The target was bacterial peptide deformylase.

Target sequence: MPKKKIVIYPDPPLRETASPVEEIDGQLQKLIDDMIETMYAAKGVGLAANQVGELKRLVVMDVSQKDGHPGEILVLINPEIIEAEGELYEEEGCLSLPGYAAKVKRHARVLARAYDRQGREFELEGEGLLARAIQHELDHLNGILFIDHLSPLKRALFRKKWKKIRPQND

Starting antibody Fv, numbered sequentially along each chain: VH: EVQLLESGGGLVQPGGSLRLSCAASGFTFSLYVMNWVRQAPGKGLEWVSSISTSGGSTYYADSVKGRFTISRDNSKNTLYLQMNSLRAEDTAVYYCAGNDFSGIMDVWGQGTTVTVSS VL: DIQMTQSPSSLSASVGDRVTITCRSSQRIKYNLNWYQQKPGKAPKLLIFVASFLESGVPSRFRGSGSETDFTLTISGLQPEDSATYYCQQTYSVLLTFGGGTKVEIK

The predicted pose of the binder on its target:
């Protein structure tokens, strides 16, 4: 099946707020499958629907994948963070900002609530990389990129570097 | 040298149509989000419309929604604005502008004048 | 829509003066603010991005400051070529908006 094209900074879908999923139908199931395939093909640990130009509150994650080989896939529909604590300061990258990484401050532990692809509500406790992935992907649903957490100076430096490293493909 | 050149402006009666073009050179057009910004005589800048790098997403100010259509042809390095059902308040200089970093318009054309009058 | 309010709408000052232009946002926008200069009959030109950083080629007498809702453009040592209209612009939303402009004239 064709995978989705990943939206690259500064394209506007990355800055829009995704709408709640109201119905889990066959079209949504196909989108979920396409996003999973796209995430693994890009060797990512997470992908939000905004990053494929679909403005739905949908995230896929697999923090245990290795070199594109599947680990444990997580599908979060209409996710929200209901608890957050602690602090981490670790390097993050993003499939929509290929070649750029920077240290970002995040909560060390989060509790998220979401629906799975069968429409069942569940809670997910994340620590470490999983906590960071949850926060990173939920930010995408609100039009927030990891570079938005950088100091103004680092954001200015990002602009200069991005002009040189951004992909030329379309 | 980075350049944007607008064309297609002119005098038109209310209810009429015009198509504006903006030719780009000296930079990689397909990497830029493109915008139309207008300025009525003696007035400030007003954002009109934006289009994503691929053309897949378009955005409009409420004042023009449903009447104006932004488009681009990356193979020709050209941005377009189709303006229909023109009104007197659409009278302005229309600039094309590009950004390669969320909303920072670092490339501007010199503008083309649209006058809507009986 | 995020409204951007500039003041003053115009000012007149002498060469060498320090002038200050303010821009207020109707909501918090972090540092997502740019400043543009427009001379009569010309297209706007980017001066400052991310509230406080000068675009390449912009003289150091221009300074931007502020965050969230209150932003300031300062010109220290006003020069004749600074006679122009200045606009702030927010980039927090995909629906971009400009301030109403501030016309700076030399006495």

Every structure and binding outcome described here came from computation rather than experiment.

The first candidate carried heavy-chain D100G, in CDR-H3, where Asp100 lay against the target's Lys163. The mutation was expected to reduce affinity sharply. No reliable bound arrangement emerged, so new contacts could not be assigned. Glycine removed a negative charge near a basic stretch of the target and gave the backbone more freedom, either of which could have unsettled the loop.

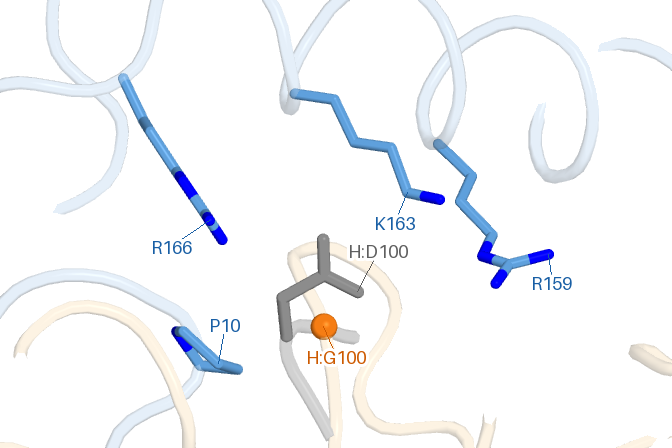
Heavy-chain D100G is overlaid on the earlier design's pose near target Arg159 and Lys163, with the old side chain in gray, the new residue in orange and target residues in blue. These views use one predicted model apiece and draw its polar contacts as dashes; only those that persist from model to model count as bonds in the text.

Heavy-chain V33I lengthened a CDR-H1 side chain that rested on the target's Pro10 and Pro12. This was expected to reduce affinity. Isoleucine still reached both prolines, and heavy-chain Ser52 now met Pro12, so lost contacts did not explain the result. The space beside these rigid rings may already have been well filled by valine.

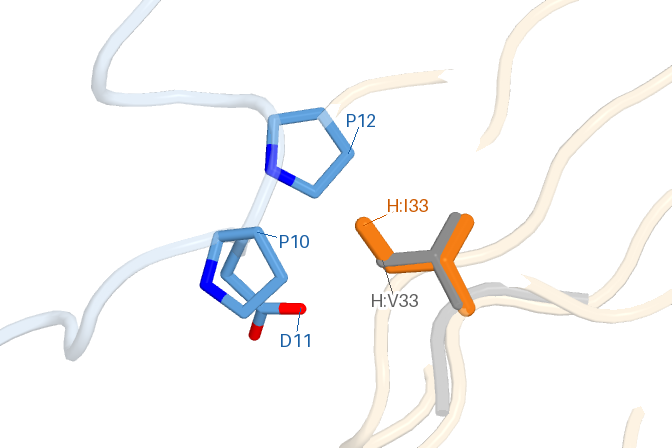
Heavy-chain V33I is shown with target Pro10, Asp11 and Pro12.

In CDR-H3, heavy-chain I104H replaced an isoleucine that leaned against the target's Arg159. A large reduction in affinity was expected, and the complex could not be modelled with confidence. Arginine has a hydrocarbon stem that can pair with an aliphatic neighbor, and a flat, polar histidine ring was probably a poor substitute, either there or within the antibody's own packing.

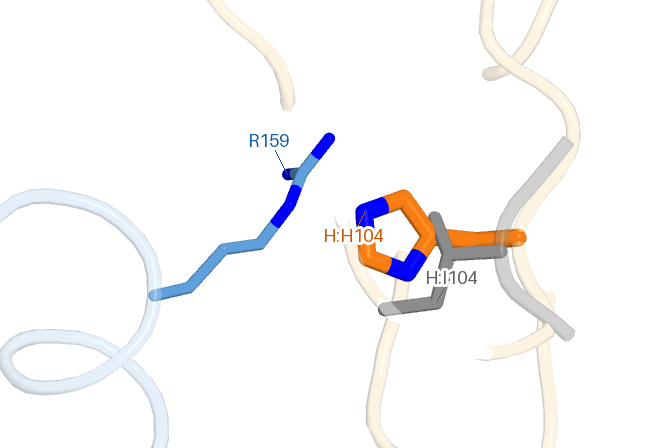
Heavy-chain I104H is superimposed on the earlier design's pose beside target Arg159.

The next candidate, light-chain F53L, altered a CDR-L2 phenylalanine that covered Pro152, Leu153 and Ala156 on a target helix. Affinity was expected to stay about the same, and the starting sequence remained the working design. Leucine kept Pro152 and Ala156 but let go of Leu153. Elsewhere, heavy-chain Asp100 parted from target Lys163, and light-chain Phe49 from target Ala156. A smaller hydrophobic group apparently served this nonpolar patch about as well as the ring.

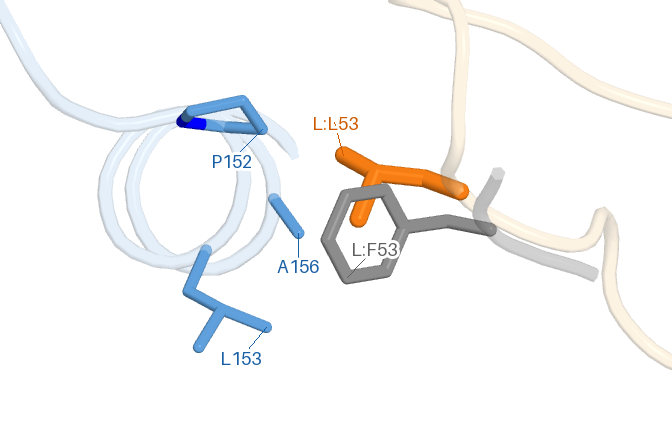
Light-chain F53L is shown with target Pro152, Leu153 and Ala156.

Heavy-chain Tyr59, in CDR-H2, lay against the target's Pro12 and Glu16 and formed a hydrogen bond with the glutamate. Mutation Y59D was expected to reduce affinity greatly. The model gave no dependable placement for this candidate. Aspartate lacked a ring to cover the proline and would have brought a negative charge toward Glu16, plausibly turning an attraction into a repulsion.

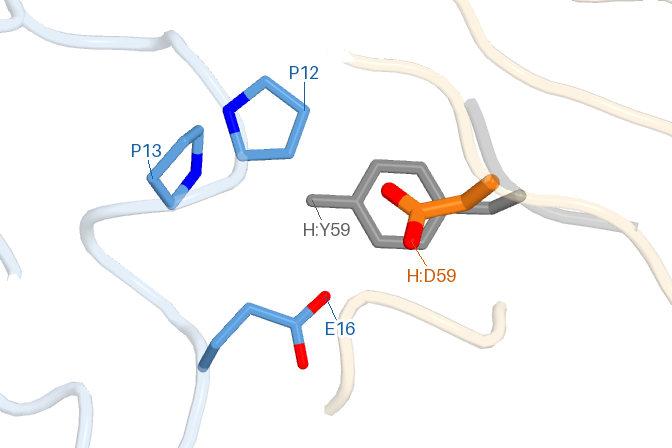
Heavy-chain Y59D is shown with target Pro12, Pro13 and Glu16.

Heavy-chain V33Y put an aromatic ring in place of the valine that touched target Pro10 and Pro12. Here the expected reduction in affinity was severe, and the binding geometry was left uncertain. Together with V33I, the result suggested a tight space, in which a little extra bulk was costly and a whole ring much more so.

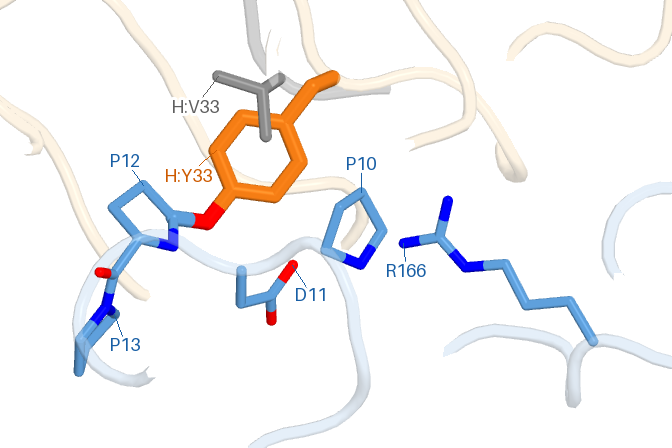
Heavy-chain V33Y is shown near target Pro10, Asp11, Pro12 and Pro13.

Light-chain K30N changed a CDR-L1 lysine that had no persistent contact with the target. The mutation was expected to enhance affinity, and this candidate became the working design. Asn30 formed a hydrogen bond with the target's Arg155. A neutral amide can accept such a bond from arginine, whereas lysine cannot and carries the same charge. The gain probably reflected the new bond, relief of repulsion, or both.

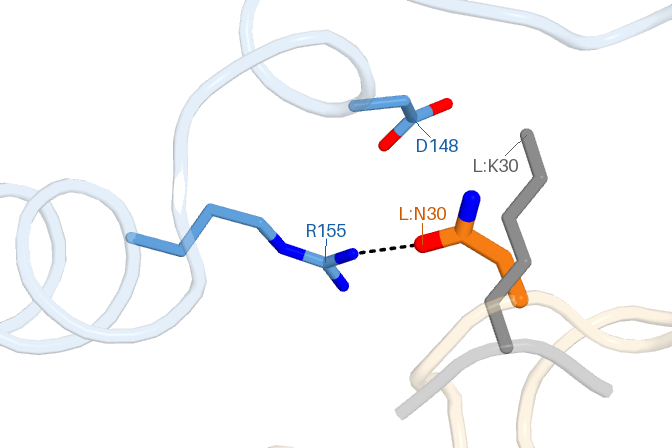
Light-chain K30N is shown with target Asp148 and Arg155.

On that background, heavy-chain F101L replaced the CDR-H3 phenylalanine that nestled among the target's Tyr9, Phe158 and Arg159. Leucine was expected to reduce affinity drastically, and no trustworthy complex was obtained. The phenyl ring had linked the target's N-terminal segment with its C-terminal helix. Its broad face probably suited the surrounding aromatic rings and arginine in a way that hydrophobicity alone could not reproduce.

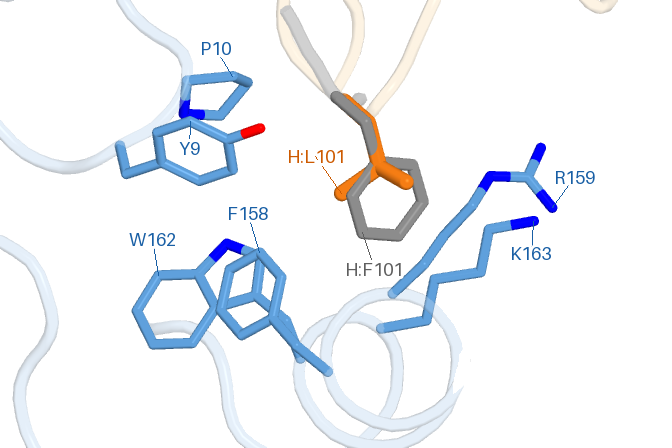
Heavy-chain F101L is shown among target Tyr9, Phe158, Arg159 and Trp162.

Light-chain Glu55, in CDR-L2, made a salt bridge with the target's Arg159, and the next candidate carried E55Y. A steep reduction in affinity was the expected result. The model could not settle on how this antibody would sit. Although tyrosine can stack against arginine, it supplies no countercharge and needs more room, so the loss of the ion pair was a likely cause.

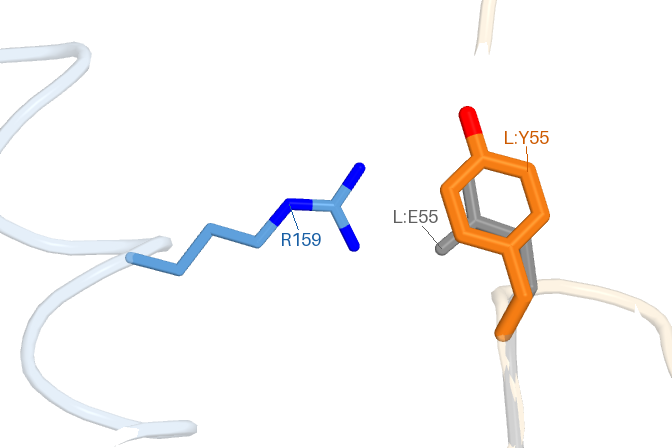
Light-chain E55Y is laid onto the earlier design's pose beside target Arg159.

In CDR-L3, light-chain V94S exchanged a valine that fitted against target Pro12, Arg15 and Glu16 for a small polar residue. This was expected to reduce affinity substantially. Serine only grazed those residues, and heavy-chain Ser102 lost a hydrogen bond to target Tyr9, although heavy-chain Ser52 gained contact with target Asp11. Despite the charges nearby, the site seemed to need nonpolar bulk against the proline ring and the stems of the longer side chains.

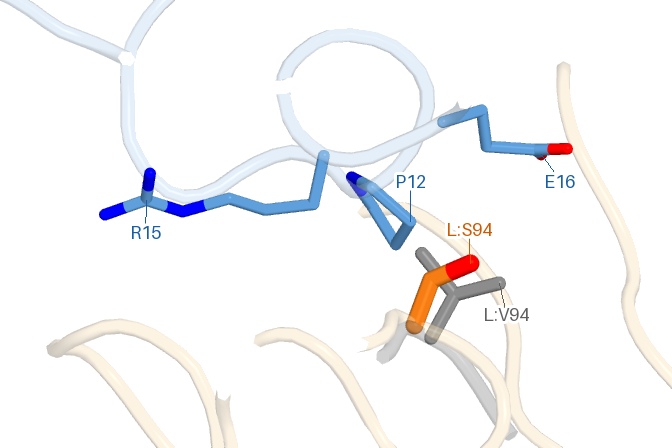
Light-chain V94S is shown with target Pro12, Arg15 and Glu16.

Heavy-chain S102Y enlarged a CDR-H3 serine that touched the target's Tyr9, bonded to it through the backbone, and made side-chain hydrogen bonds to target Tyr9 and Arg15. Little change in affinity was expected, and the mutation was not carried forward. Tyrosine preserved the backbone bond and lay against target Tyr9, Pro10 and Arg15, but the side-chain bonds disappeared. Broader packing appeared to compensate for the lost polar interactions.

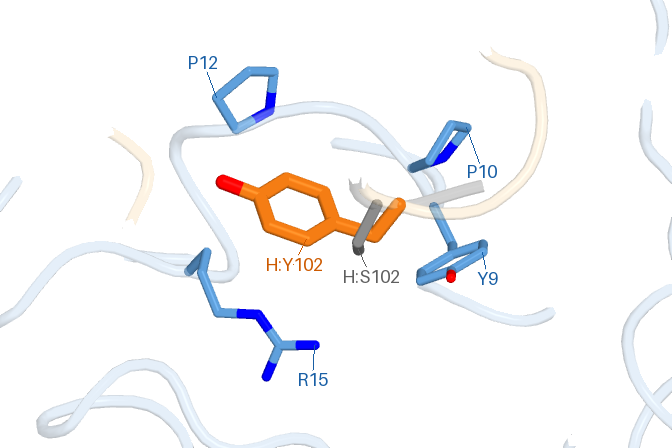
Heavy-chain S102Y is shown with target Tyr9, Pro10, Pro12 and Arg15.

Light-chain F49W fell in the framework, at a phenylalanine that touched the target's Ala156 and Arg159. The larger ring was expected to reduce affinity. Tryptophan kept both contacts, while heavy-chain Ile104 lost touch with target Arg159 and heavy-chain Asp106 lost its salt bridge to target Lys163. The indole may have crowded the junction between the antibody chains, although the contacts alone did not establish this.

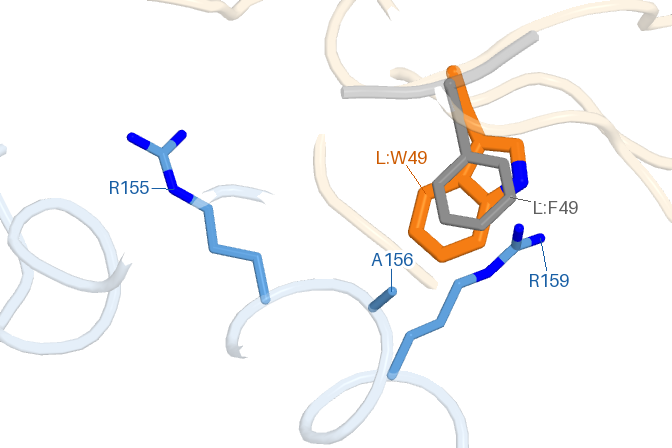
Light-chain F49W is shown with target Arg155, Ala156 and Arg159.

Light-chain F53L was then examined in the presence of K30N, again replacing the ring over target Pro152, Leu153 and Ala156. Expected affinity was essentially unchanged, and the working design kept its phenylalanine. As before, leucine reached only Pro152 and Ala156, and light-chain Phe49 drew away from Ala156. The heavy-chain contacts from Ile104 to target Arg159 and from Asp106 to target Lys163 also vanished. Because these were the same losses seen with F49W, they seemed insufficient to explain that mutation's cost.

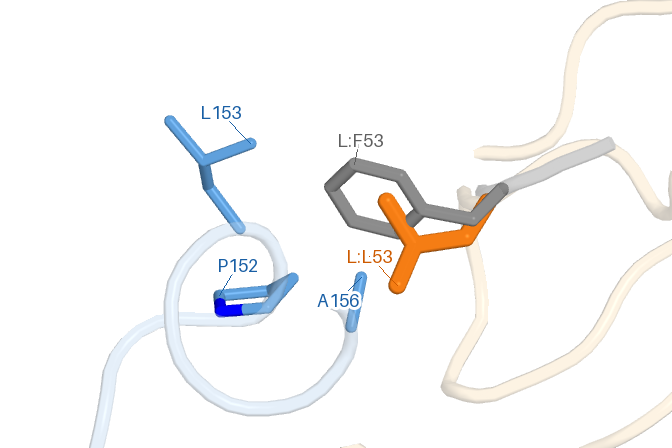
Light-chain F53L, on the K30N background, is shown with target Pro152, Leu153 and Ala156.

Light-chain N32S shortened a CDR-L1 asparagine that had hydrogen-bonded to target Arg155 in the starting antibody but only brushed it in the working design. The substitution was expected to reduce affinity. Serine made similarly faint contact, which left the difference unexplained. The amide may have helped to shape the loop or position its neighbors.

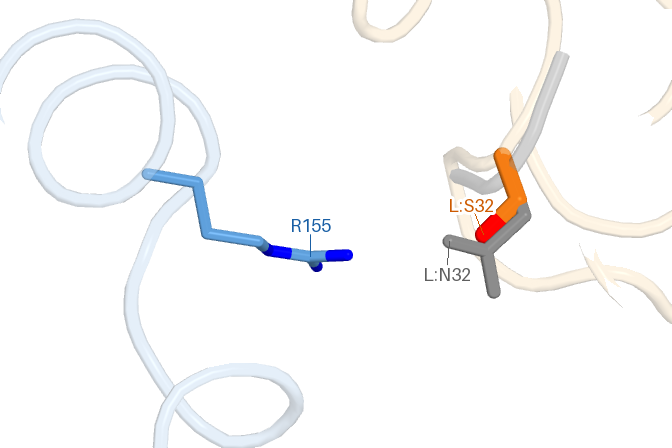
Light-chain N32S is shown beside target Arg155.

Light-chain F53I placed a beta-branched side chain where phenylalanine spanned target Pro152, Leu153 and Ala156. This candidate was expected to enhance affinity, and it became the working design, now carrying K30N+F53I. Isoleucine touched Pro152 and Ala156 but not Leu153, and the heavy-chain contacts from Ile104 to target Arg159 and from Asp106 to target Lys163 were lost, just as with leucine. Unlike leucine, however, it left light-chain Phe49 in contact with Ala156. Its shape may have fitted the helix more neatly, though the contacts did not reveal why it surpassed phenylalanine.

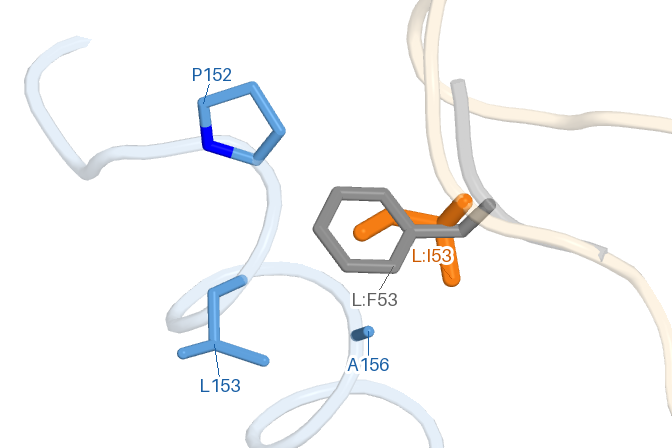
Light-chain F53I is shown with target Pro152, Leu153 and Ala156.

In CDR-L1, light-chain Y31K replaced a tyrosine that lay against the target's Pro152 and Arg155. Affinity was expected to be greatly reduced. Lysine scarcely reached Pro152, light-chain Val50 also lost that proline, and the hydrogen bond from light-chain Asn30 to Arg155 disappeared. Heavy-chain Ser102 gained some packing against target Arg15. Removing the ring while placing a positive charge near Arg155 probably disrupted the whole local cluster.

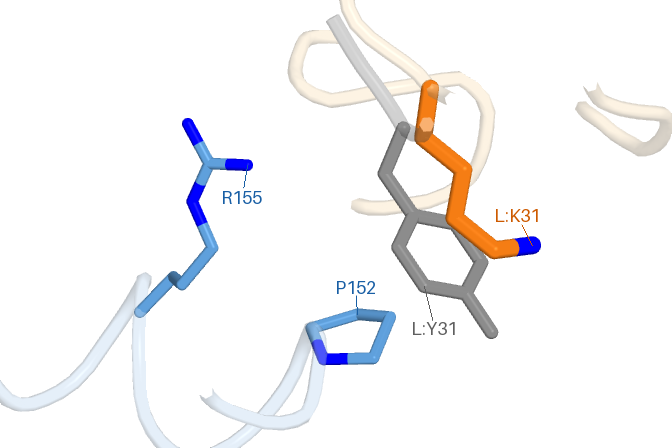
Light-chain Y31K is shown with target Pro152 and Arg155.

Heavy-chain D106N neutralized a CDR-H3 aspartate that formed a salt bridge with the target's Arg159. It was expected to reduce affinity and was not retained. Asparagine made only marginal contact with the arginine, which paired with heavy-chain Asp100 instead. Heavy-chain Phe101 left target Tyr9 and Phe158 and gained a backbone hydrogen bond to target Trp162. Heavy-chain Val33 also lost target Pro10, while heavy-chain Ser52 met target Pro12. The charge at position 106 thus seemed to help hold the surrounding interface in register.

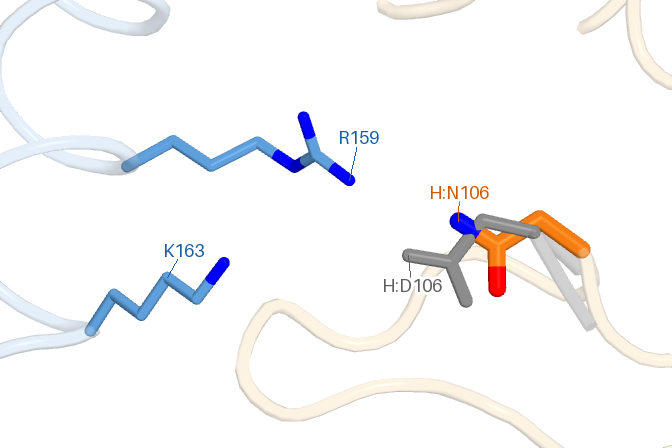
Heavy-chain D106N is shown with target Arg159 and Lys163.

The best design overall carried light-chain K30N+F53I and an unchanged heavy chain. Its interface was modelled with confidence, and the two mutations together were expected to enhance affinity greatly over the starting antibody.

Final sequence: VH: EVQLLESGGGLVQPGGSLRLSCAASGFTFSLYVMNWVRQAPGKGLEWVSSISTSGGSTYYADSVKGRFTISRDNSKNTLYLQMNSLRAEDTAVYYCAGNDFSGIMDVWGQGTTVTVSS VL: DIQMTQSPSSLSASVGDRVTITCRSSQRINYNLNWYQQKPGKAPKLLIFVASILESGVPSRFRGSGSETDFTLTISGLQPEDSATYYCQQTYSVLLTFGGGTKVEIK

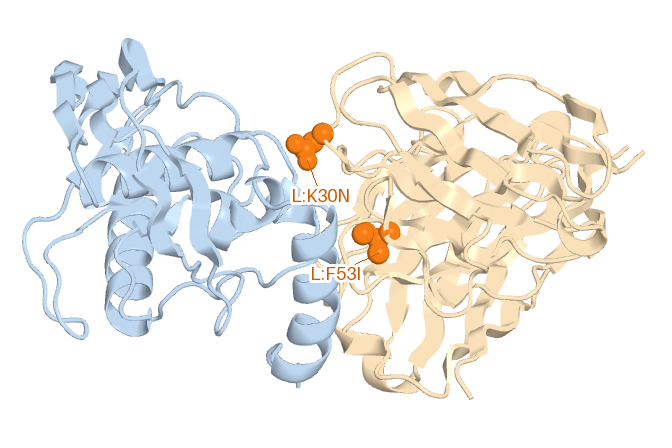
The whole final complex is shown with the target in pale blue, the antibody in pale orange and the side chains that differ from the start as orange spheres.

The predictions favored a binder that gripped both the target's N-terminal segment, from Tyr9 to Glu16, and its helix from Pro152 to Arg159, with an aromatic ring at heavy-chain Phe101 bridging the two. Against the N-terminal segment, they favored a compact valine at heavy-chain 33, nonpolar bulk at light-chain Val94, and heavy-chain Tyr59 to cover target Pro12 and bond to Glu16. Heavy-chain 102 accepted either serine or tyrosine, both of which kept the backbone bond to target Tyr9.

Along the helix, the predictions favored acidic partners for target Arg159 at light-chain Glu55 and heavy-chain Asp106, and a neutral hydrogen-bond acceptor for target Arg155 at light-chain Asn30. The surface around target Pro152 and Ala156 was best served by light-chain Tyr31, Phe49 and Ile53. Heavy-chain Asp100 and Ile104 and light-chain Asn32 were also worth preserving, despite having little direct contact in the final model. The changes to avoid were positive charge near target Arg155, negative charge near target Glu16, loss of the acids around target Arg159, extra bulk at heavy-chain 33 or light-chain 49, and removal of the rings at heavy-chain 59 and 101 or light-chain 31.